The target is an AMIN domain-containing protein from Sulfurospirillum: MEGNTFKLIDDLSFYINQNEITIFTKDTKVRDFLIADPYKVVVDFKKVNSYATRTLDFKKAPFVSATLGDHDDFYRIAILLDGHYRYDIEAFKGGYIIKLK

The starting binder is a nanobody, numbered sequentially along its chain: QVQLQESGGGLVQPGGSLRLSCAASGRTSGTFGEGWFRQAPGKGREFVASIFLFVDFTDYTDSVKGRFTISRDNAKNTMYLQMNNLKPEDTATYYCARADRIRDVGNPNGPNHWGQGTQVTVSS

The site spans target strands bearing Thr5, Tyr15, Glu20, Thr22, Phe24 and Glu90, and loops bearing Thr25, Lys26 and Phe92 to Gly94. The binder meets it mainly through CDR2 and CDR3, helped by Phe32 in CDR1 and Phe47 in the framework. All structures, gains, losses and neutral effects here are computed, not measured. Each step edits the current lead, initially the starting binder.

Does Phe54Met + Ile102Val + Gly106Glu damage binding to the target? It does; predicted binding suffers greatly. In the lead, CDR2's Phe54 makes a backbone hydrogen bond to target Thr5. In CDR3, Ile102 rests on target Tyr15, Thr22, Phe24 and Phe92, while Gly106 grazes Lys93. The variant has no reliable pose, and no single edit can be blamed.

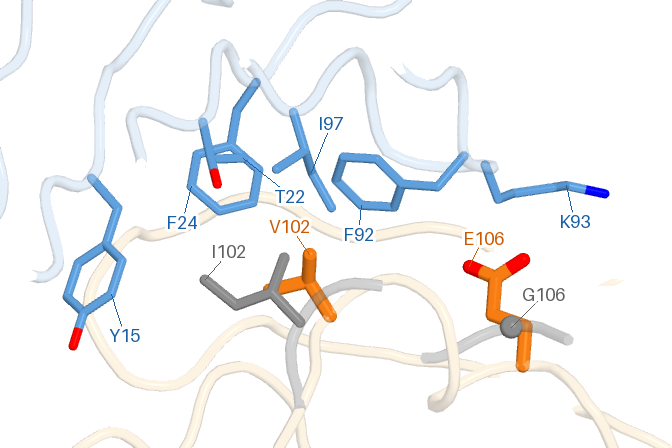
Ile102Val and Gly106Glu near target Tyr15, Phe24, Phe92 and Lys93, with old side chains gray, new ones orange and target residues blue. These views use one predicted model apiece and draw its polar contacts as dashes; a bond that most other predictions lack is treated as absent in the text.

Verdict on Ile102His? Detrimental, by prediction. The variant cannot be placed with confidence. Histidine puts a flat, polar ring where an aliphatic side chain lay among three target aromatics, which probably suits this greasy patch poorly.

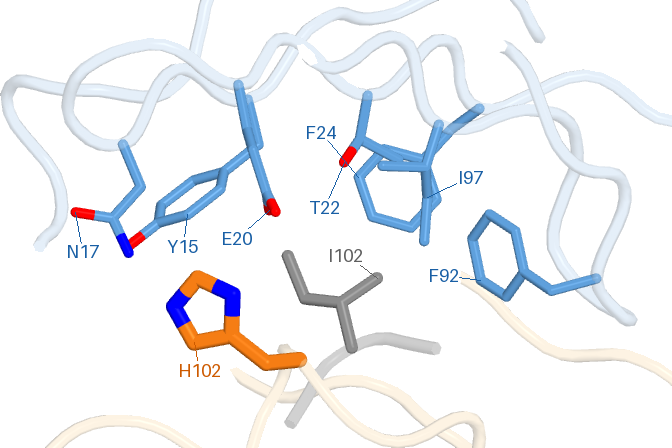
Ile102His laid onto the earlier design's pose, near target Tyr15, Thr22, Phe24 and Phe92.

Would Gly30Asp + Phe52Gly + Phe57Leu disrupt binding? Yes, severely, in the model. CDR1's Gly30 has no lasting contact, but in CDR2, Phe52 touches target Phe24, Phe92 and Gly94, and Phe57 covers Phe24 to Lys26 and Gly94. Losing both rings plausibly strips away much hydrophobic surface, though no dependable pose remains to check.

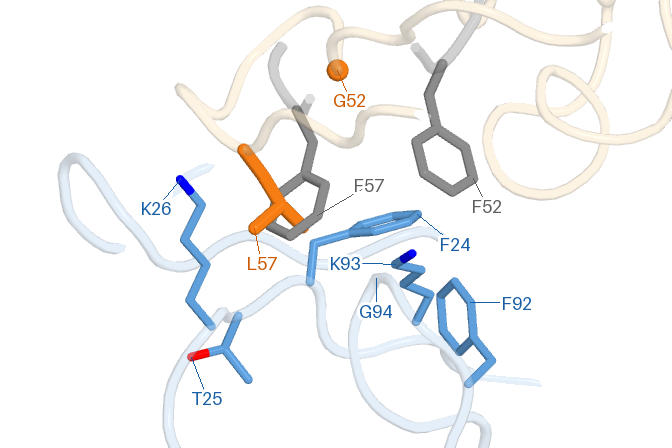
Phe57Leu and Phe52Gly near target Phe24, Lys26, Phe92 and Gly94.

For Glu34Met, which way does binding move? Neither way appreciably, as predicted. This CDR1 position makes no steady target contact as either an acid or a hydrophobe, so the lead stays.

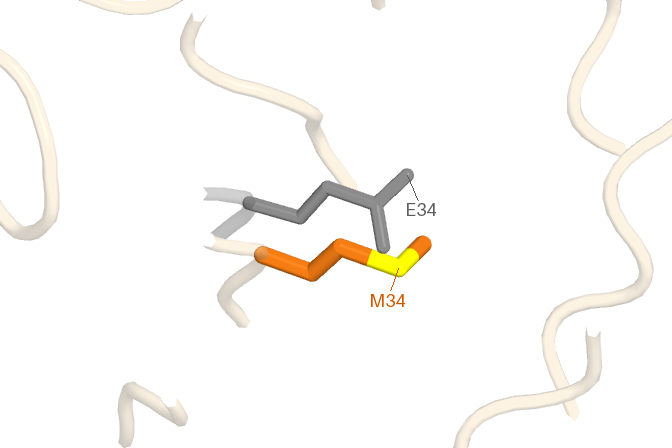
Glu34Met, with no target residue close enough to draw.

What is the consequence of Gly30Ile + Phe52His + Gly106Leu? Greatly reduced predicted binding, with no trustworthy pose. Histidine keeps a ring at binder position 52 but offers target Phe24 and Phe92 a more polar partner. Replacing two glycines, which made little or no contact, could also strain CDR1 and CDR3.

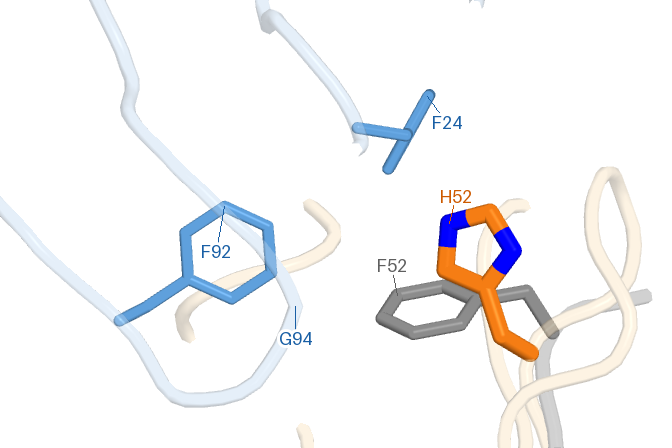
Phe52His near target Phe24, Phe92 and Gly94.

How does Phe54Glu + Phe57Trp + Asp59Glu bind compared with the current lead? More tightly, by prediction, and it becomes the lead. All three edits lie in CDR2. Glu54 keeps the backbone bond to target Thr5 and now touches Tyr15, as does neighbouring Val55. The larger Trp57 holds Phe24 to Lys26 and reaches Asp11, although both it and binder Phe52 lose Gly94. Where Asp59 only brushed target Lys93, the longer Glu59 lies against Lys26, Lys93 and Gly94, forming a salt bridge with Lys26. Broader packing and charge pairing may both contribute.

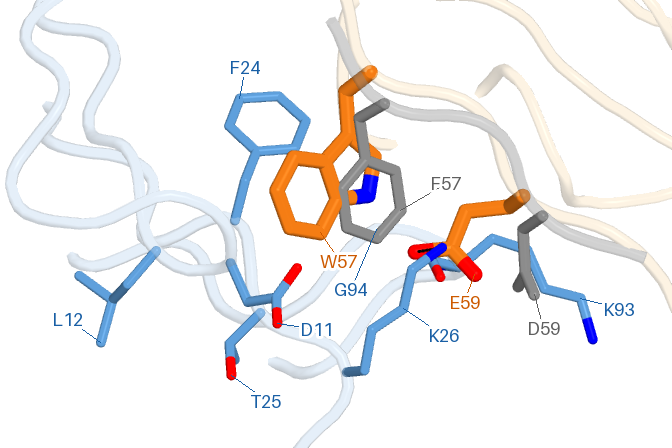
Phe57Trp and Asp59Glu near target Asp11, Phe24, Lys26 and Lys93.

Does Gly30Ser + Glu59Asp + Ile102Val damage binding? It does; computed binding falls sharply and the pose becomes uncertain. Besides changing the non-contacting Gly30, the step shortens the acid paired with target Lys26 and the hydrophobe now touching Tyr15, Phe24, Phe92 and Ile97. Their separate effects cannot be told apart here.

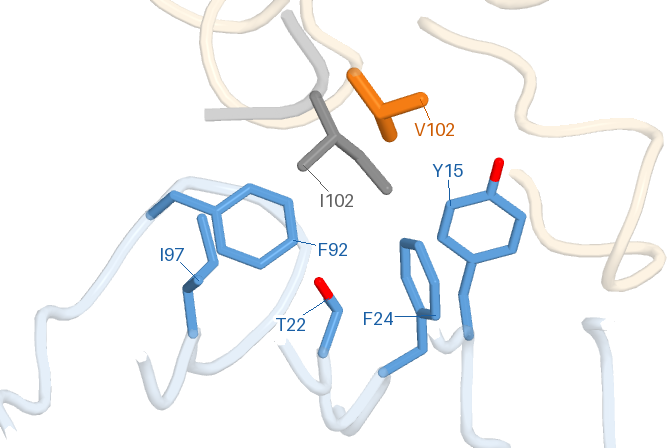
Ile102Val near target Tyr15, Phe24, Phe92 and Ile97.

Verdict on Glu59Asp + Val105Tyr + Pro111Glu? Beneficial, by prediction, and all three carry forward. Asp59 touches less than Glu59 did but retains target Lys93 and the Lys26 salt bridge. In CDR3, Val105 had no steady contact, whereas Tyr105 lays its ring against target Phe92, Lys93 and Gly94; position 111 stays off the target. Meanwhile, binder Phe52 trades Phe92 for Tyr15, and Arg103 loses its salt bridge to Glu20. The tyrosine is a plausible source of the gain, but is not tested alone.

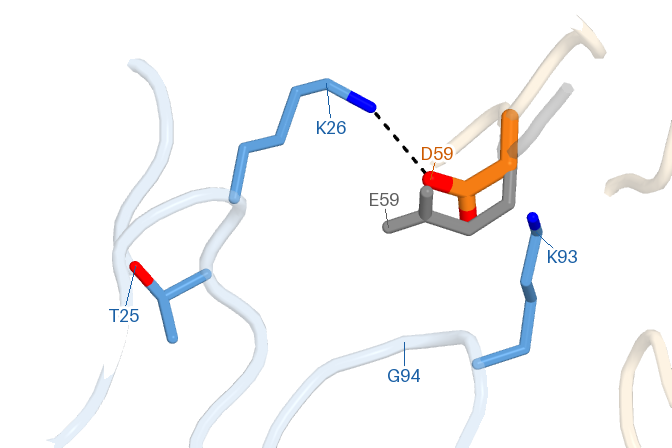
Glu59Asp near target Thr25, Lys26, Lys93 and Gly94.

Would Phe32Ile + Arg103Asn + Tyr105Asp disrupt binding? Yes, a large loss is predicted, with no credible pose. The step removes the binder's ring against target Tyr15, its positive charge paired with Glu90, and its ring over Phe92 to Gly94. Neutral asparagine cannot form that salt bridge, and aspartate is a poor substitute for aromatic packing, so several losses may add up.

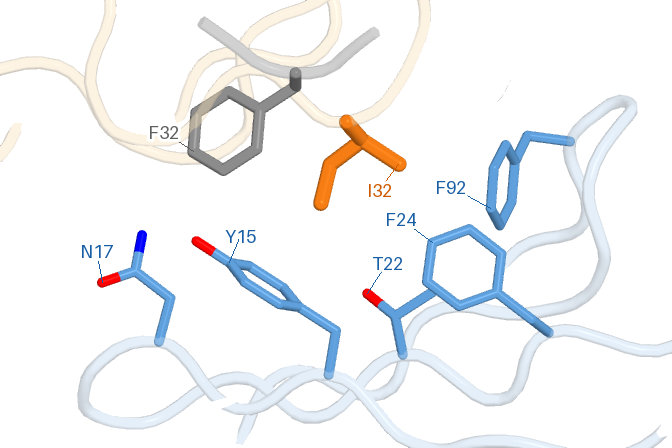
Phe32Ile near target Tyr15, Asn17, Phe24 and Phe92.

For Asp100Arg, which way does binding move? Upward: predicted binding improves, and the edit is kept. Neither residue at this CDR3 position touches the target steadily, so contacts do not explain the gain. The charge reversal might act through loop shape or longer-range electrostatics.

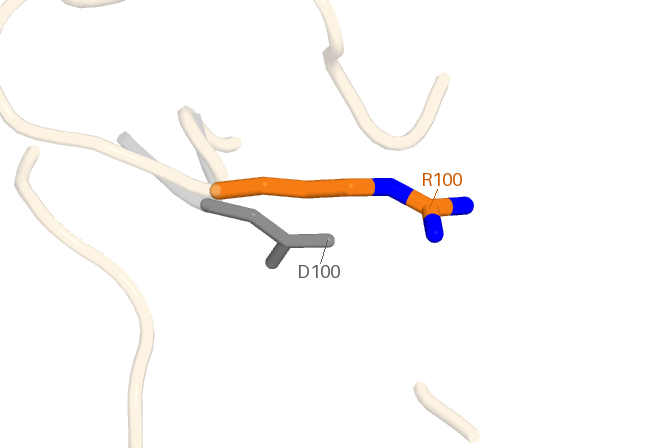
Asp100Arg, with no target residue near enough to show.

What is the consequence of Asn109Asp? Much weaker modelled binding. This CDR3 position is off the interface before and after it gains a negative charge, leaving the loss unexplained.

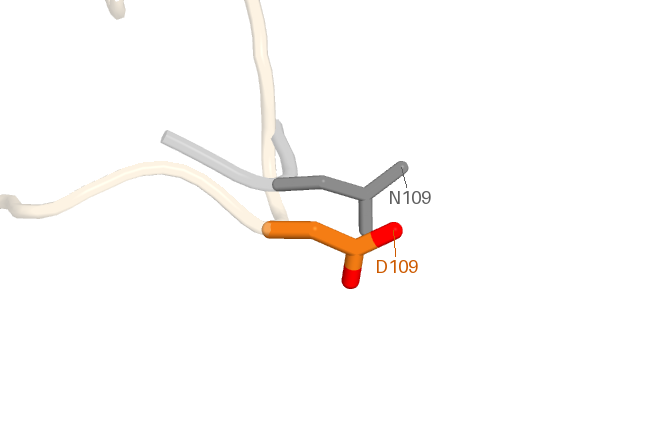
Asn109Asp, with no target residue within drawing range.

How does Phe52Pro + Glu54Pro + Asp59Gly compare with the current lead? It is expected to bind far more weakly. Phe52 lay against target Tyr15 and Phe24, but Pro52 only skims Phe24. Gly59 gives up Lys93 and the Lys26 salt bridge, and binder Val55 loses Thr5. Pro54 touches target Met1, Thr5 and Phe24, more than the by now marginal Glu54 did, and Trp57 gains Gly94, but these apparently do not compensate. Two prolines may also distort CDR2.

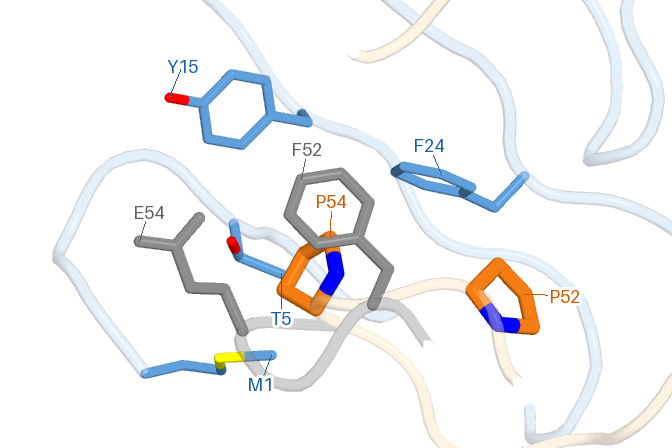
Glu54Pro and Phe52Pro near target Met1, Thr5, Tyr15 and Phe24.

Does Asp59Ser + Arg103Glu damage binding? It does; predicted binding suffers. Ser59 still touches target Lys93 but cannot form a salt bridge with Lys26. Glu103 finds a new partner in target Lys99, yet puts a negative charge beside Glu90, which arginine had paired with. The lost pairs and likely repulsion seem to outweigh the new bridge.

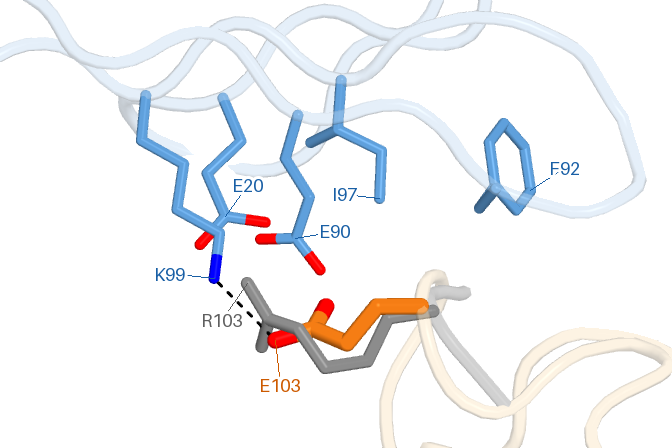
Arg103Glu near target Glu20, Glu90 and Lys99.

Verdict on Phe32Asp + Phe52Gly? Strongly detrimental in the prediction, which yields no convincing pose. Both binder rings touched target Tyr15, and Phe52 also met Phe24. An acid and a glycine probably leave this aromatic surface poorly covered.

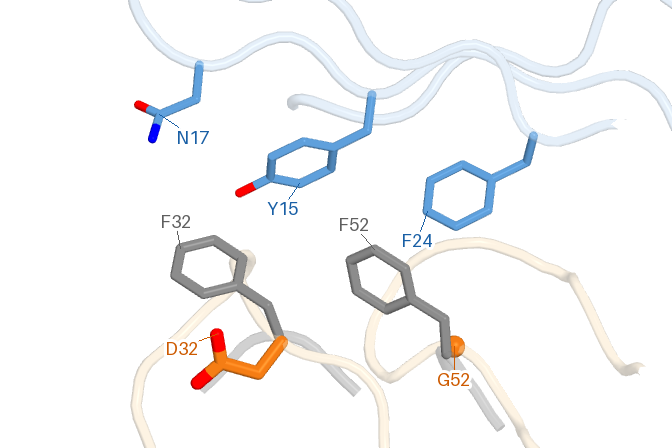
Phe52Gly and Phe32Asp near target Tyr15, Asn17 and Phe24.

Would Ile102Val + Asn109Asp disrupt binding? No, modelled binding looks undisturbed, and the lead is retained. Val102 keeps isoleucine's contacts with target Tyr15, Thr22, Phe92 and Ile97, and Asp109 stays off the target. Valine can therefore fit here, although two earlier combinations containing it fared badly. The contacts do not show why Asn109Asp is costly alone yet tolerated in this pair.

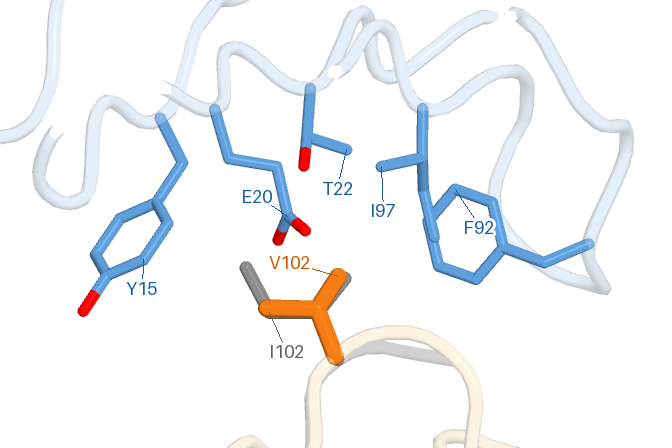
Ile102Val near target Tyr15, Thr22, Phe92 and Ile97.

For Phe32Ala + Leu53Trp, which way does binding move? Upward, by prediction, making this the lead. Ala32 gives up the CDR1 contact with target Tyr15, while CDR2 position 53 has no steady contact as either leucine or tryptophan. Binder Glu54 now settles against Tyr15, so the pair may help indirectly by rearranging the loops. The ring at position 32 is dispensable in this setting.

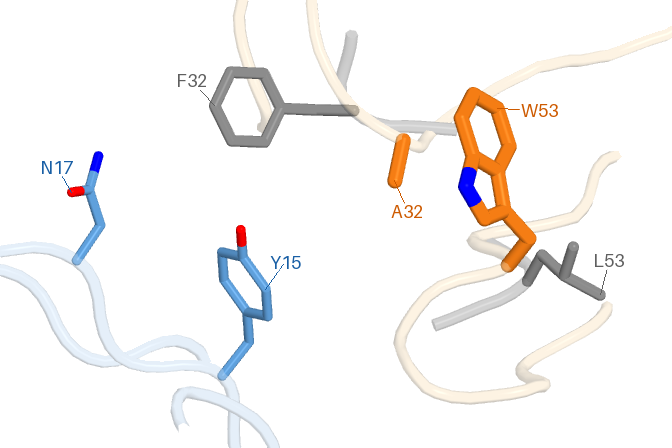
Phe32Ala and Leu53Trp near target Tyr15 and Asn17.

That last variant is the best overall, with a confidently modelled interface and far better predicted binding than the start. It carries Phe32Ala + Leu53Trp + Phe54Glu + Phe57Trp + Asp100Arg + Val105Tyr + Pro111Glu.

Its sequence is: QVQLQESGGGLVQPGGSLRLSCAASGRTSGTAGEGWFRQAPGKGREFVASIFWEVDWTDYTDSVKGRFTISRDNAKNTMYLQMNNLKPEDTATYYCARARRIRDYGNPNGENHWGQGTQVTVSS

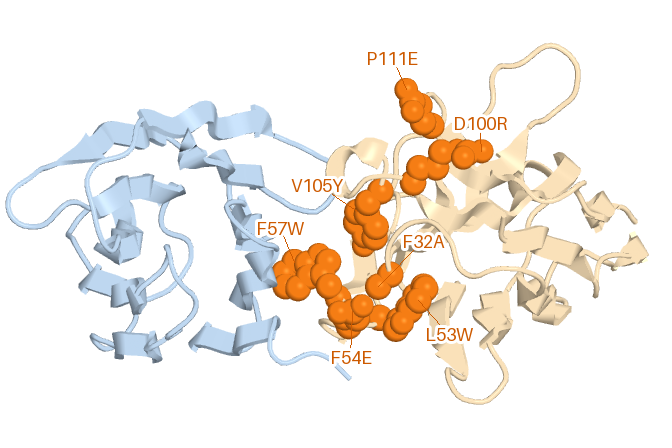
The final complex, with the target pale blue, the binder pale orange and side chains that differ from the start as orange spheres.

The predictions favor hydrophobic cover for the target's Tyr15, Phe24 and Phe92. On the binder, that means phenylalanine at 52, valine at 55 and a branched aliphatic residue at 102, with Glu54 hydrogen bonding to Tyr15. Large aromatics suit the target's loops: Trp57 over Asp11 and Phe24 to Lys26, Tyr105 over Phe92 to Gly94, and Phe47 against Lys93. Binder Thr58 adds a backbone hydrogen bond to Lys26.

They also favor arginine at 103, opposite target Glu90, and an acid at 59 near the two lysines, although the final model retains only Asp59's packing on Lys93. Away from the interface, Arg100 is preferred and Asn109 is safer left alone. The predictions argue against histidine at 102 and, on evidence from combined edits only, against replacing Phe52, removing the acid at 59, putting an acid at 105, or neutralising or reversing the charge at 103.